# Shaping a nanobody against a phage tail protein

The surface this nanobody covers on an Enterobacteriaceae phage tail protein has two characters. A helix presents greasy phenylalanine rings, while the neighbouring strands mix hydrophobic side chains with charged ones.

Target sequence: MRHFTSNQVDTFLNAFGEPITYGESTFRAILDVRPVVIEGTEGLIEDEETFLSSKSIDISGLNLSIGSQLIVRGTDYTVYRIYNDLSGVIEIYIRVTIAGLIP

Starting nanobody: QVQLVESGGGSVQAGGSLRLSCAASGSISSIRLVGWFRQAPGKEREGVAALTLSLNLPYYANSVKGRFTVSLDNAKNTVYLQMNSLKPEDTALYYCAAFLSPSGKYGGGLKADYWGQGTQVTVSA

Folding the sequences together gives this model.
Amino acid sequence: MRHFTSNQVDTFLNAFGEPITYGESTFRAILDVRPVVIEGTEGLIEDEETFLSSKSIDISGLNLSIGSQLIVRGTDYTVYRIYNDLSGVIEIYIRVTIAGLIP
Amino acid sequence: QVQLVESGGGSVQAGGSLRLSCAASGSISSIRLVGWFRQAPGKEREGVAALTLSLNLPYYANSVKGRFTVSLDNAKNTVYLQMNSLKPEDTALYYCAAFLSPSGKYGGGLKADYWGQGTQVTVSA
Repeated sequence: MRHFTSNQVDTFLNAFGEPITYGESTFRAILDVRPVVIEGTEGLIEDEETFLSSKSIDISGLNLSIGSQLIVRGTDYTVYRIYNDLSGVIEIYIRVTIAGLIP
Repeated sequence: QVQLVESGGGSVQAGGSLRLSCAASGSISSIRLVGWFRQAPGKEREGVAALTLSLNLPYYANSVKGRFTVSLDNAKNTVYLQMNSLKPEDTALYYCAAFLSPSGKYGGGLKADYWGQGTQVTVSA
């Protein structure tokens, strides 16, 4: 049993994921949300960040960068942060792409 | 600070159903995702199902897709794994695991923070 050591990420990502489209390429990731608290003018504001977790090896050749557009469950998203946690996982932070109508 | 207790395991004939429960207590507001994992004797642990709690978004291993359903009961702070059409190959010790939101930091989100003790599922031919 390789239970609760460096293999936990592989156990998760080998089992789970959904296809994410980037241009003509597809990679697997888990879609998730994390809470974030930011200081607003009237105190703390609770908000959320949407992100994908993927194996770094699965996306290393795709040249994914801030500003990249992804299709997730049929919806267009734009990448605004990429974080490599050095455990073999890349976290890709995304927001729904606004149809270019807001300057 | 989080405790997870699995229950609902047992013995059943092939084709039968079981519902596993993963009851969470303690500092549960920070749980982001709950996963179900299983391990049979002599095999490596494998993922079975996972649920992102805020999105109520399930993921399933291919071997259980269409037969198992993961769900959340917020009132009871319990995640269920409904297992239908059970096969002898589903025989294993089943664990739930909680994945927390890191406080103000990125990364580490797919490393389980807490595990239950496990509940045995045995499916006879």

All structures and outcomes here are computed, with nothing measured in a lab. Residues are numbered sequentially along each chain, not by an antibody scheme. Swaps are always in the binder, and each variant is compared with the baseline, the best design so far.

## 1. K105E/Y106E

Q: In CDR3, K105 hydrogen-bonds through its backbone to target R34. Binder Y106 lies against target R34, R81, Y83 and Y93, hydrogen-bonding to E49 and R81. What is the verdict on K105E/Y106E?

A: Favourable; predicted binding goes up, and this becomes the baseline. Binder E105 keeps the backbone bond, while E106 forms a salt bridge with target R81. Negative charge plausibly suits these arginines despite nearby target E49 and E91, though neither swap is tested alone.

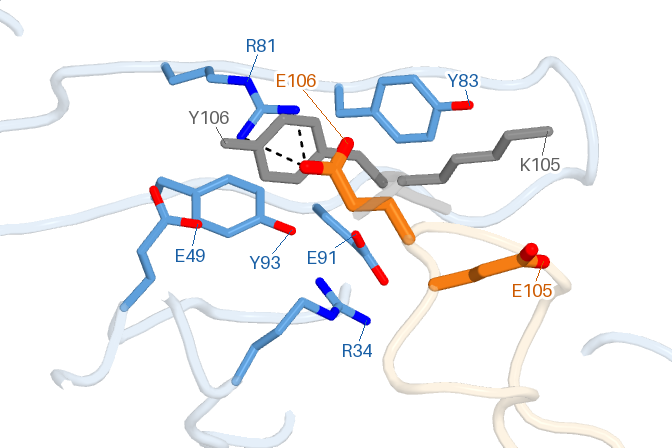
K105E/Y106E, with old side chains in gray, new ones in orange, and target R34, E49, R81, Y83, E91 and Y93 in blue. Throughout, dashed lines are the polar contacts of just the one model drawn; only those that persist from model to model count as bonds in the text.

## 2. L57G/F99V

Q: L57 in CDR2 touches target L31 and R73, and F99 in CDR3 touches target F12. Does L57G/F99V strengthen or weaken the complex?

A: It greatly weakens the modelled complex. Binder V99 still reaches target F12, but the glycine has no steady contact. Both swaps shrink hydrophobic side chains, so lost packing is a likely cause.

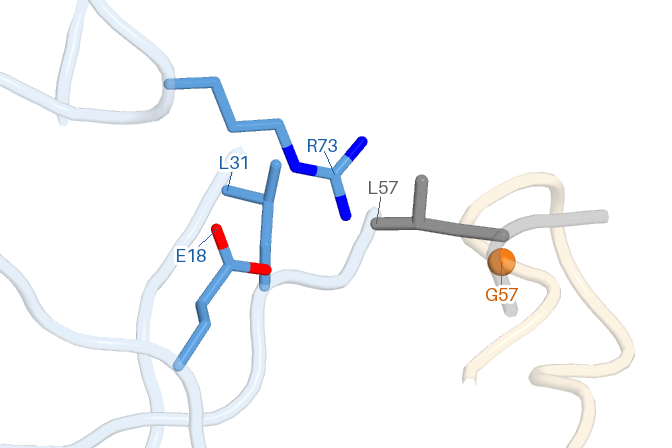
L57G beside target E18, L31 and R73.

## 3. Y59V/G109Y

Q: Y59 in CDR2 rests on target F16, G17, E18 and I30, hydrogen-bonding to E18 and the L31 backbone. G109 in CDR3 grazes target V9, S87 and V89. Does Y59V/G109Y improve or worsen binding?

A: It sharply worsens predicted binding, and no reliable pose emerges. Valine lacks tyrosine's reach and hydroxyl, and a ring replacing glycine may crowd the loop.

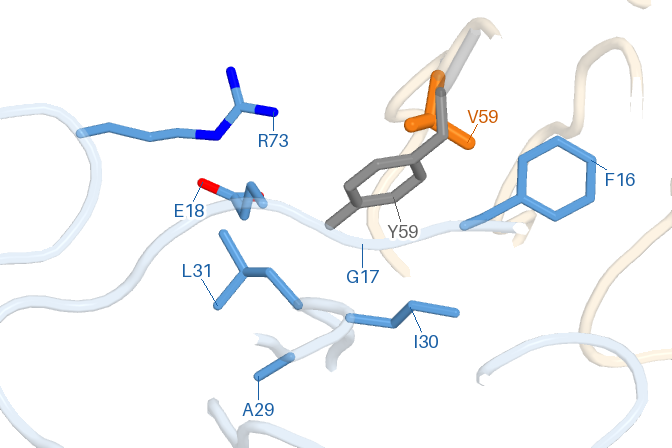
Y59V laid onto the baseline's pose, near target F16, E18, I30 and L31.

## 4. Y59H/G109P

Q: The same hydrogen-bonding tyrosine and lightly touching glycine now become histidine and proline. Is Y59H/G109P expected to enhance or reduce affinity?

A: It is expected to reduce it greatly, with no trustworthy pose to inspect. Histidine may be too short to reproduce tyrosine's hydrogen bonds, and proline restricts a backbone that glycine leaves flexible.

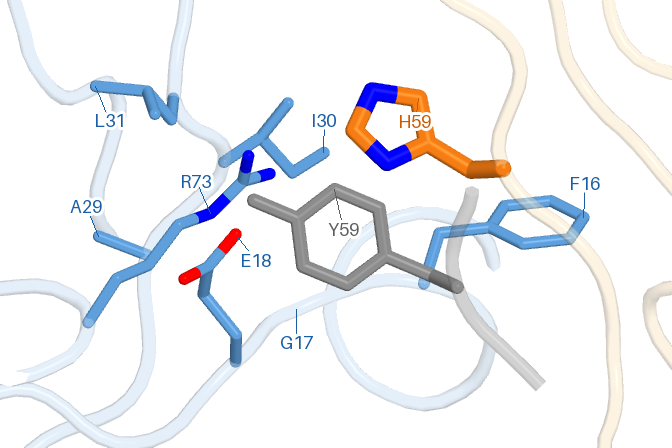
Y59H beside target F16, E18, I30 and L31.

## 5. L33F/G104W

Q: L33 in CDR1 sits against target F12 and I30, while G104 in CDR3 brushes target R34. Consider L33F/G104W. Does it raise, lower or preserve binding?

A: It lowers predicted binding steeply. The binder cannot be placed with confidence, so crowding by either new ring is only a guess.

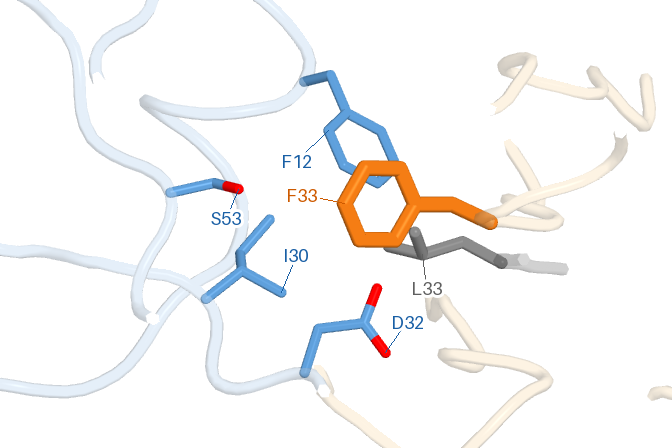
L33F with target F12, I30, D32 and S53.

## 6. Y59F/A97T

Q: Binder Y59 hydrogen-bonds to target E18 and L31, and A97 in CDR3 just reaches target F12. What verdict does Y59F/A97T earn?

A: Unfavourable; predicted binding falls a long way, and the pose is uncertain. Phenylalanine keeps the ring but drops the hydroxyl, suggesting that the hydrogen bonds matter, although the branched threonine could also be responsible.

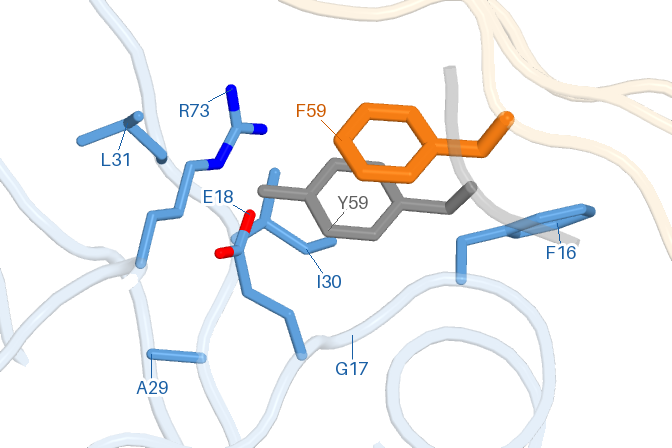
Y59F near target F16, E18, I30 and L31.

## 7. G108Y/L110N

Q: In CDR3, the G108 backbone hydrogen-bonds to target D85. Binder L110 makes backbone bonds with target V9, T11 and F12 and nestles against L13, I30 and S53. Does G108Y/L110N strengthen or weaken the complex?

A: It is predicted to weaken it severely, leaving no dependable pose. Polar asparagine may suit leucine's largely greasy site poorly, and tyrosine may distort the loop.

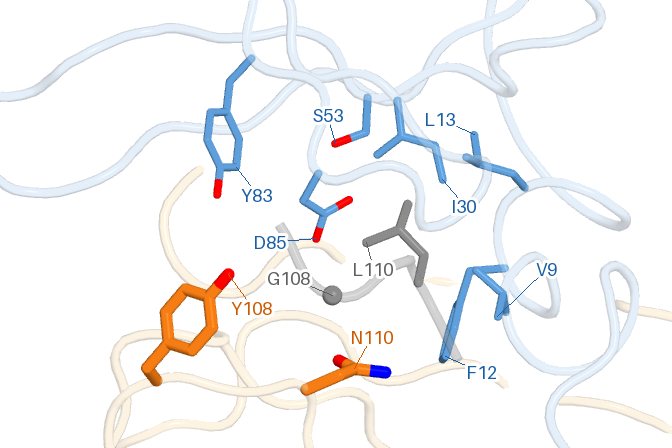
G108Y/L110N laid onto the baseline's pose, with target V9, F12, L13, I30, Y83 and D85.

## 8. R32N/G108I

Q: R32 in CDR1 forms salt bridges with target D32 and E91 and leans on F51. Binder G108 bonds to target D85. Does R32N/G108I improve or worsen binding?

A: It makes computed binding much worse, without a credible pose. Short, neutral asparagine cannot form those salt bridges, and isoleucine may not tolerate the glycine's backbone shape.

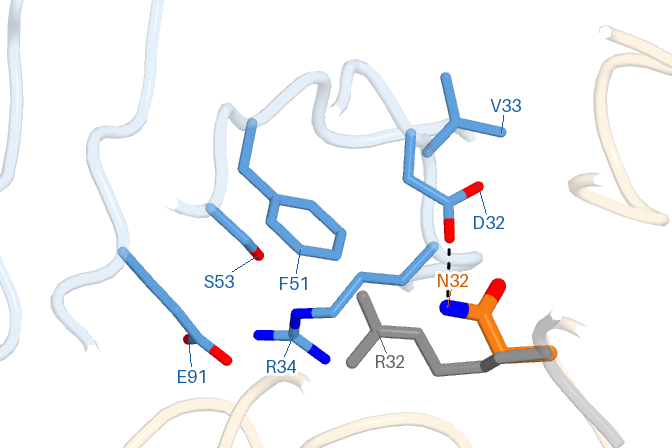
R32N near target D32, R34, F51 and E91.

## 9. L33F/G108I

Q: Binder L33 contacts target F12 and I30, and binder G108 bonds to target D85. Is L33F/G108I expected to enhance or reduce affinity?

A: A large reduction is expected. Binder F33 touches target I30 but not F12, and binder I108 trades the D85 bond for contact with target Y83. Binder L110 also loses its backbone bonds to target V9 and T11, so the added bulk seems to unseat CDR3.

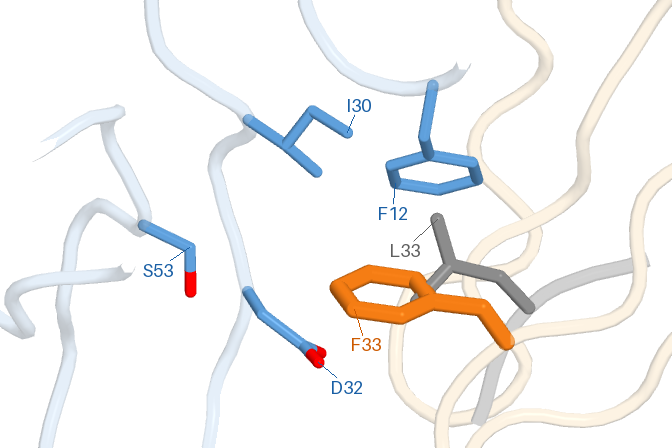
L33F beside target F12, I30, D32 and S53.

## 10. V34Q/L110I

Q: V34 in CDR1 skims target F12. Binder L110 has backbone bonds to target V9, T11 and F12 and touches L13, I30 and S53. Consider V34Q/L110I. Does it raise, lower or preserve binding?

A: It raises predicted binding and becomes the baseline. The pose shifts: binder Q34 still only skims target F12, and the isoleucine has no steady contact. Binder R32 loses target E91 and F51 but bonds to the V33 backbone, while binder F37 and S54 gain target A15 and V33, respectively. The benefit may come from this repositioning, as the swapped residues' own contacts do not explain it.

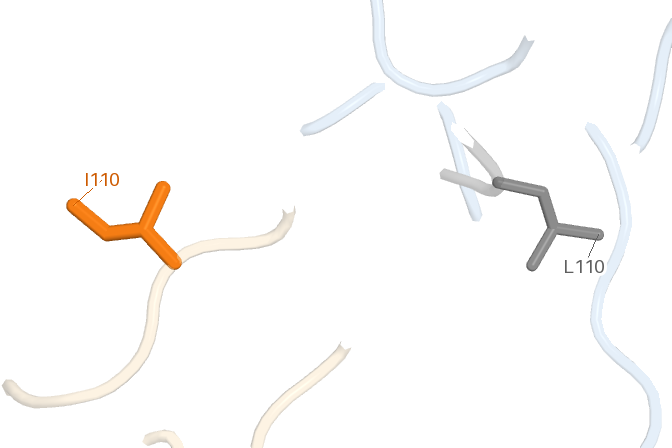
L110I, with the old binder laid onto the new pose and no target residue near enough to draw.

## 11. T52S/Y59H

Q: In CDR2, T52 touches target D32, and binder Y59 retains its bonds to target E18 and L31. What is the verdict on T52S/Y59H?

A: Unfavourable; predicted binding drops sharply, and the pose is unresolved. Histidine fares badly with a different partner swap, pointing again to a need for tyrosine, though losing threonine's methyl group may contribute.

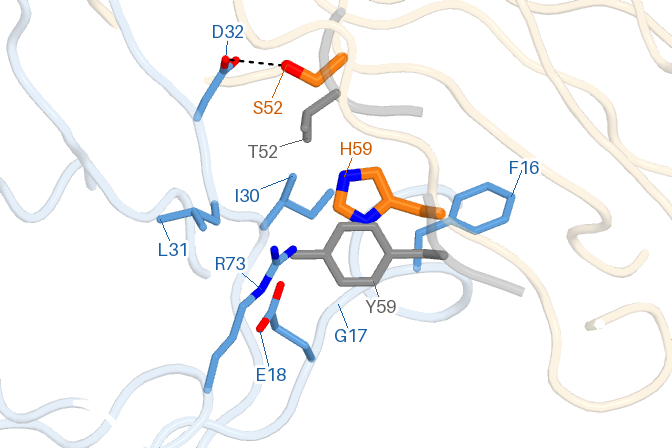
T52S/Y59H with target F16, E18, L31 and D32.

## 12. Q34V/S103R

Q: Binder Q34 lightly touches target F12, and S103 in CDR3 rests against target R34. Does Q34V/S103R strengthen or weaken the complex?

A: It greatly weakens the predicted complex. The restored valine grazes target F12, and the new arginine finds no steady partner. Binder R32 regains target F51 and E91, while the recently gained contacts with target A15 and V33 disappear. The reversion may undo the repositioning, or target R34 may repel the arginine.

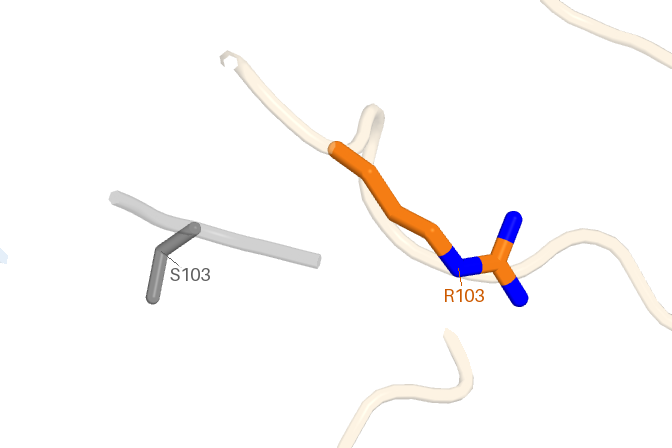
S103R, with the old binder laid onto the new pose and no target residue within drawing range.

## 13. S54E/A97V

Q: S54 in CDR2 hydrogen-bonds to the backbone of target V33, and binder A97 now sits against target F12. Does S54E/A97V improve or worsen binding?

A: It worsens modelled binding greatly, and the pose moves. Binder E54 touches target V33 and P35 but lacks the hydrogen bond and lies near acidic target E48. Binder V97 has no steady contact, and binder S101 loses its bonds to target R34 and E91. Charge repulsion and added bulk are both plausible causes.

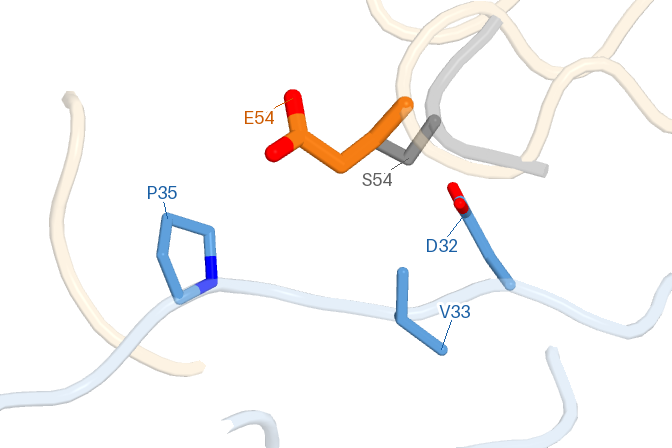
S54E beside target D32, V33 and P35.

## 14. A50I/E105N

Q: A50 in CDR2 meets target F12 and F16, while binder E105 now has no steady contact. Is A50I/E105N expected to enhance or reduce affinity?

A: It is expected to reduce it substantially. The isoleucine keeps both rings and adds target I30, and the asparagine brushes target R34, V37 and R81. But the pose shifts, separating binder F37 from target A15 and binder A97 from target F12. Isoleucine may act as a wedge, though the lost charge could also matter.

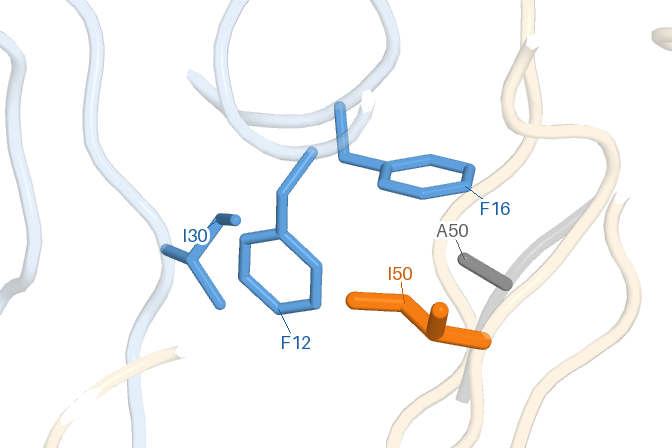
A50I with target F12, F16 and I30.

## 15. L55S/K111N

Q: L55 in CDR2 covers target L31, D32 and V33. K111 in CDR3 touches target V9 and V89 and forms a salt bridge with D85. Consider L55S/K111N. Does it raise, lower or preserve binding?

A: It lowers predicted binding by a wide margin. In a shifted pose, the serine hydrogen-bonds to target D32 and the V33 backbone, while the asparagine makes no lasting contact. The new bonds apparently cannot repay the lost packing and salt bridge.

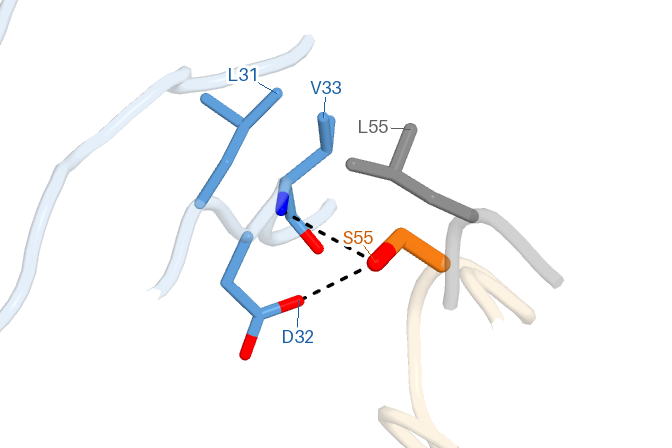
L55S beside target L31, D32 and V33.

## 16. L33I/A98Y

Q: Binder L33 contacts target F12 and I30, and A98 in CDR3 grazes target F12. What verdict does L33I/A98Y get?

A: Unfavourable; computed binding falls steeply. The isoleucine keeps both contacts, but the tyrosine has no steady partner. Binder R32 loses its bond to target V33, and binder S101 its backbone bond to target R34, so the damage may be indirect, through altered loop shapes.

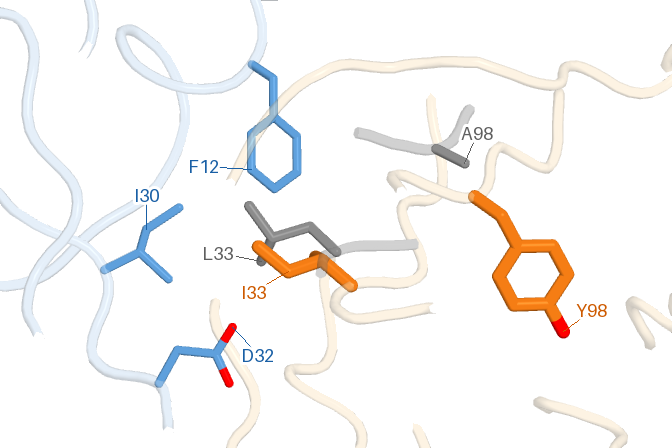
L33I/A98Y with target F12, I30 and D32.

## 17. R32K/K111E

Q: Binder R32 forms a salt bridge with target D32 and bonds to the V33 backbone. Binder K111 pairs with target D85. Does R32K/K111E strengthen or weaken the complex?

A: It is predicted to weaken it greatly, and no convincing pose remains. Glutamate would probably repel target D85, and lysine keeps arginine's charge without its hydrogen-bonding geometry.

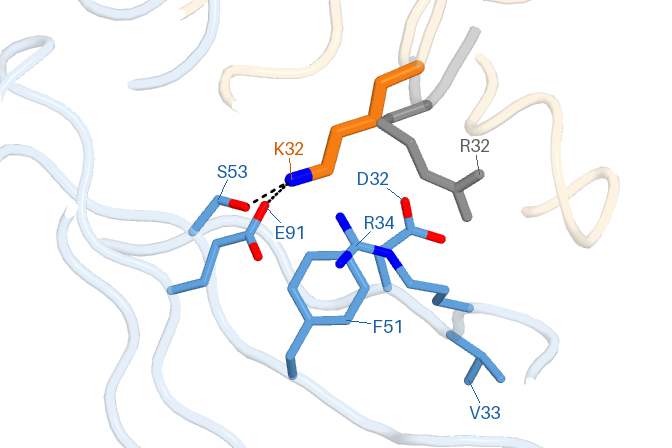
R32K near target D32, V33, R34 and E91.

## What this target wants

The best design is variant 10, which carries V34Q/K105E/Y106E/L110I. It is predicted to bind better than the start, with a confidently modelled interface.

Final sequence: QVQLVESGGGSVQAGGSLRLSCAASGSISSIRLQGWFRQAPGKEREGVAALTLSLNLPYYANSVKGRFTVSLDNAKNTVYLQMNSLKPEDTALYYCAAFLSPSGEEGGGIKADYWGQGTQVTVSA

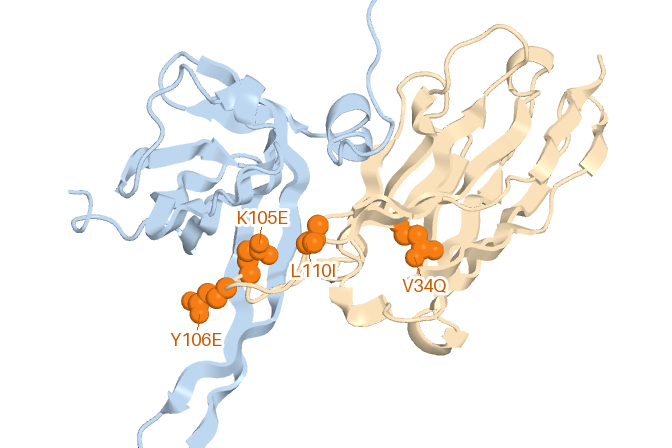
The whole final complex, with the target in pale blue, the binder in pale orange and side chains that differ from the start as orange spheres.

The predictions favour a closely fitted hydrophobic cover for the target helix around F12 and F16, supplied by binder L33, F37, A50, A97 and F99. Along the adjacent target strand, they favour leucines at binder positions 55 and 57, a small hydrogen-bonding residue at 54, and tyrosine at 59 to reach target E18 and the L31 backbone.

Polar partners complete the interface: binder R32 with target D32, binder S101 with target R34 and E91, and binder K111 with target D85. The retained swaps are not among the main final contacts and may act through loop shape or overall charge.

Because the swaps come in pairs, advice on any single position is an inference. With that caution, the predictions favour keeping binder Y59 and those salt bridges, and avoiding extra bulk at binder positions 33, 50, 97, 98 and 108, trimmed CDR2 leucines, and new charges at 54, 103 or 111 that would face like charges on the target.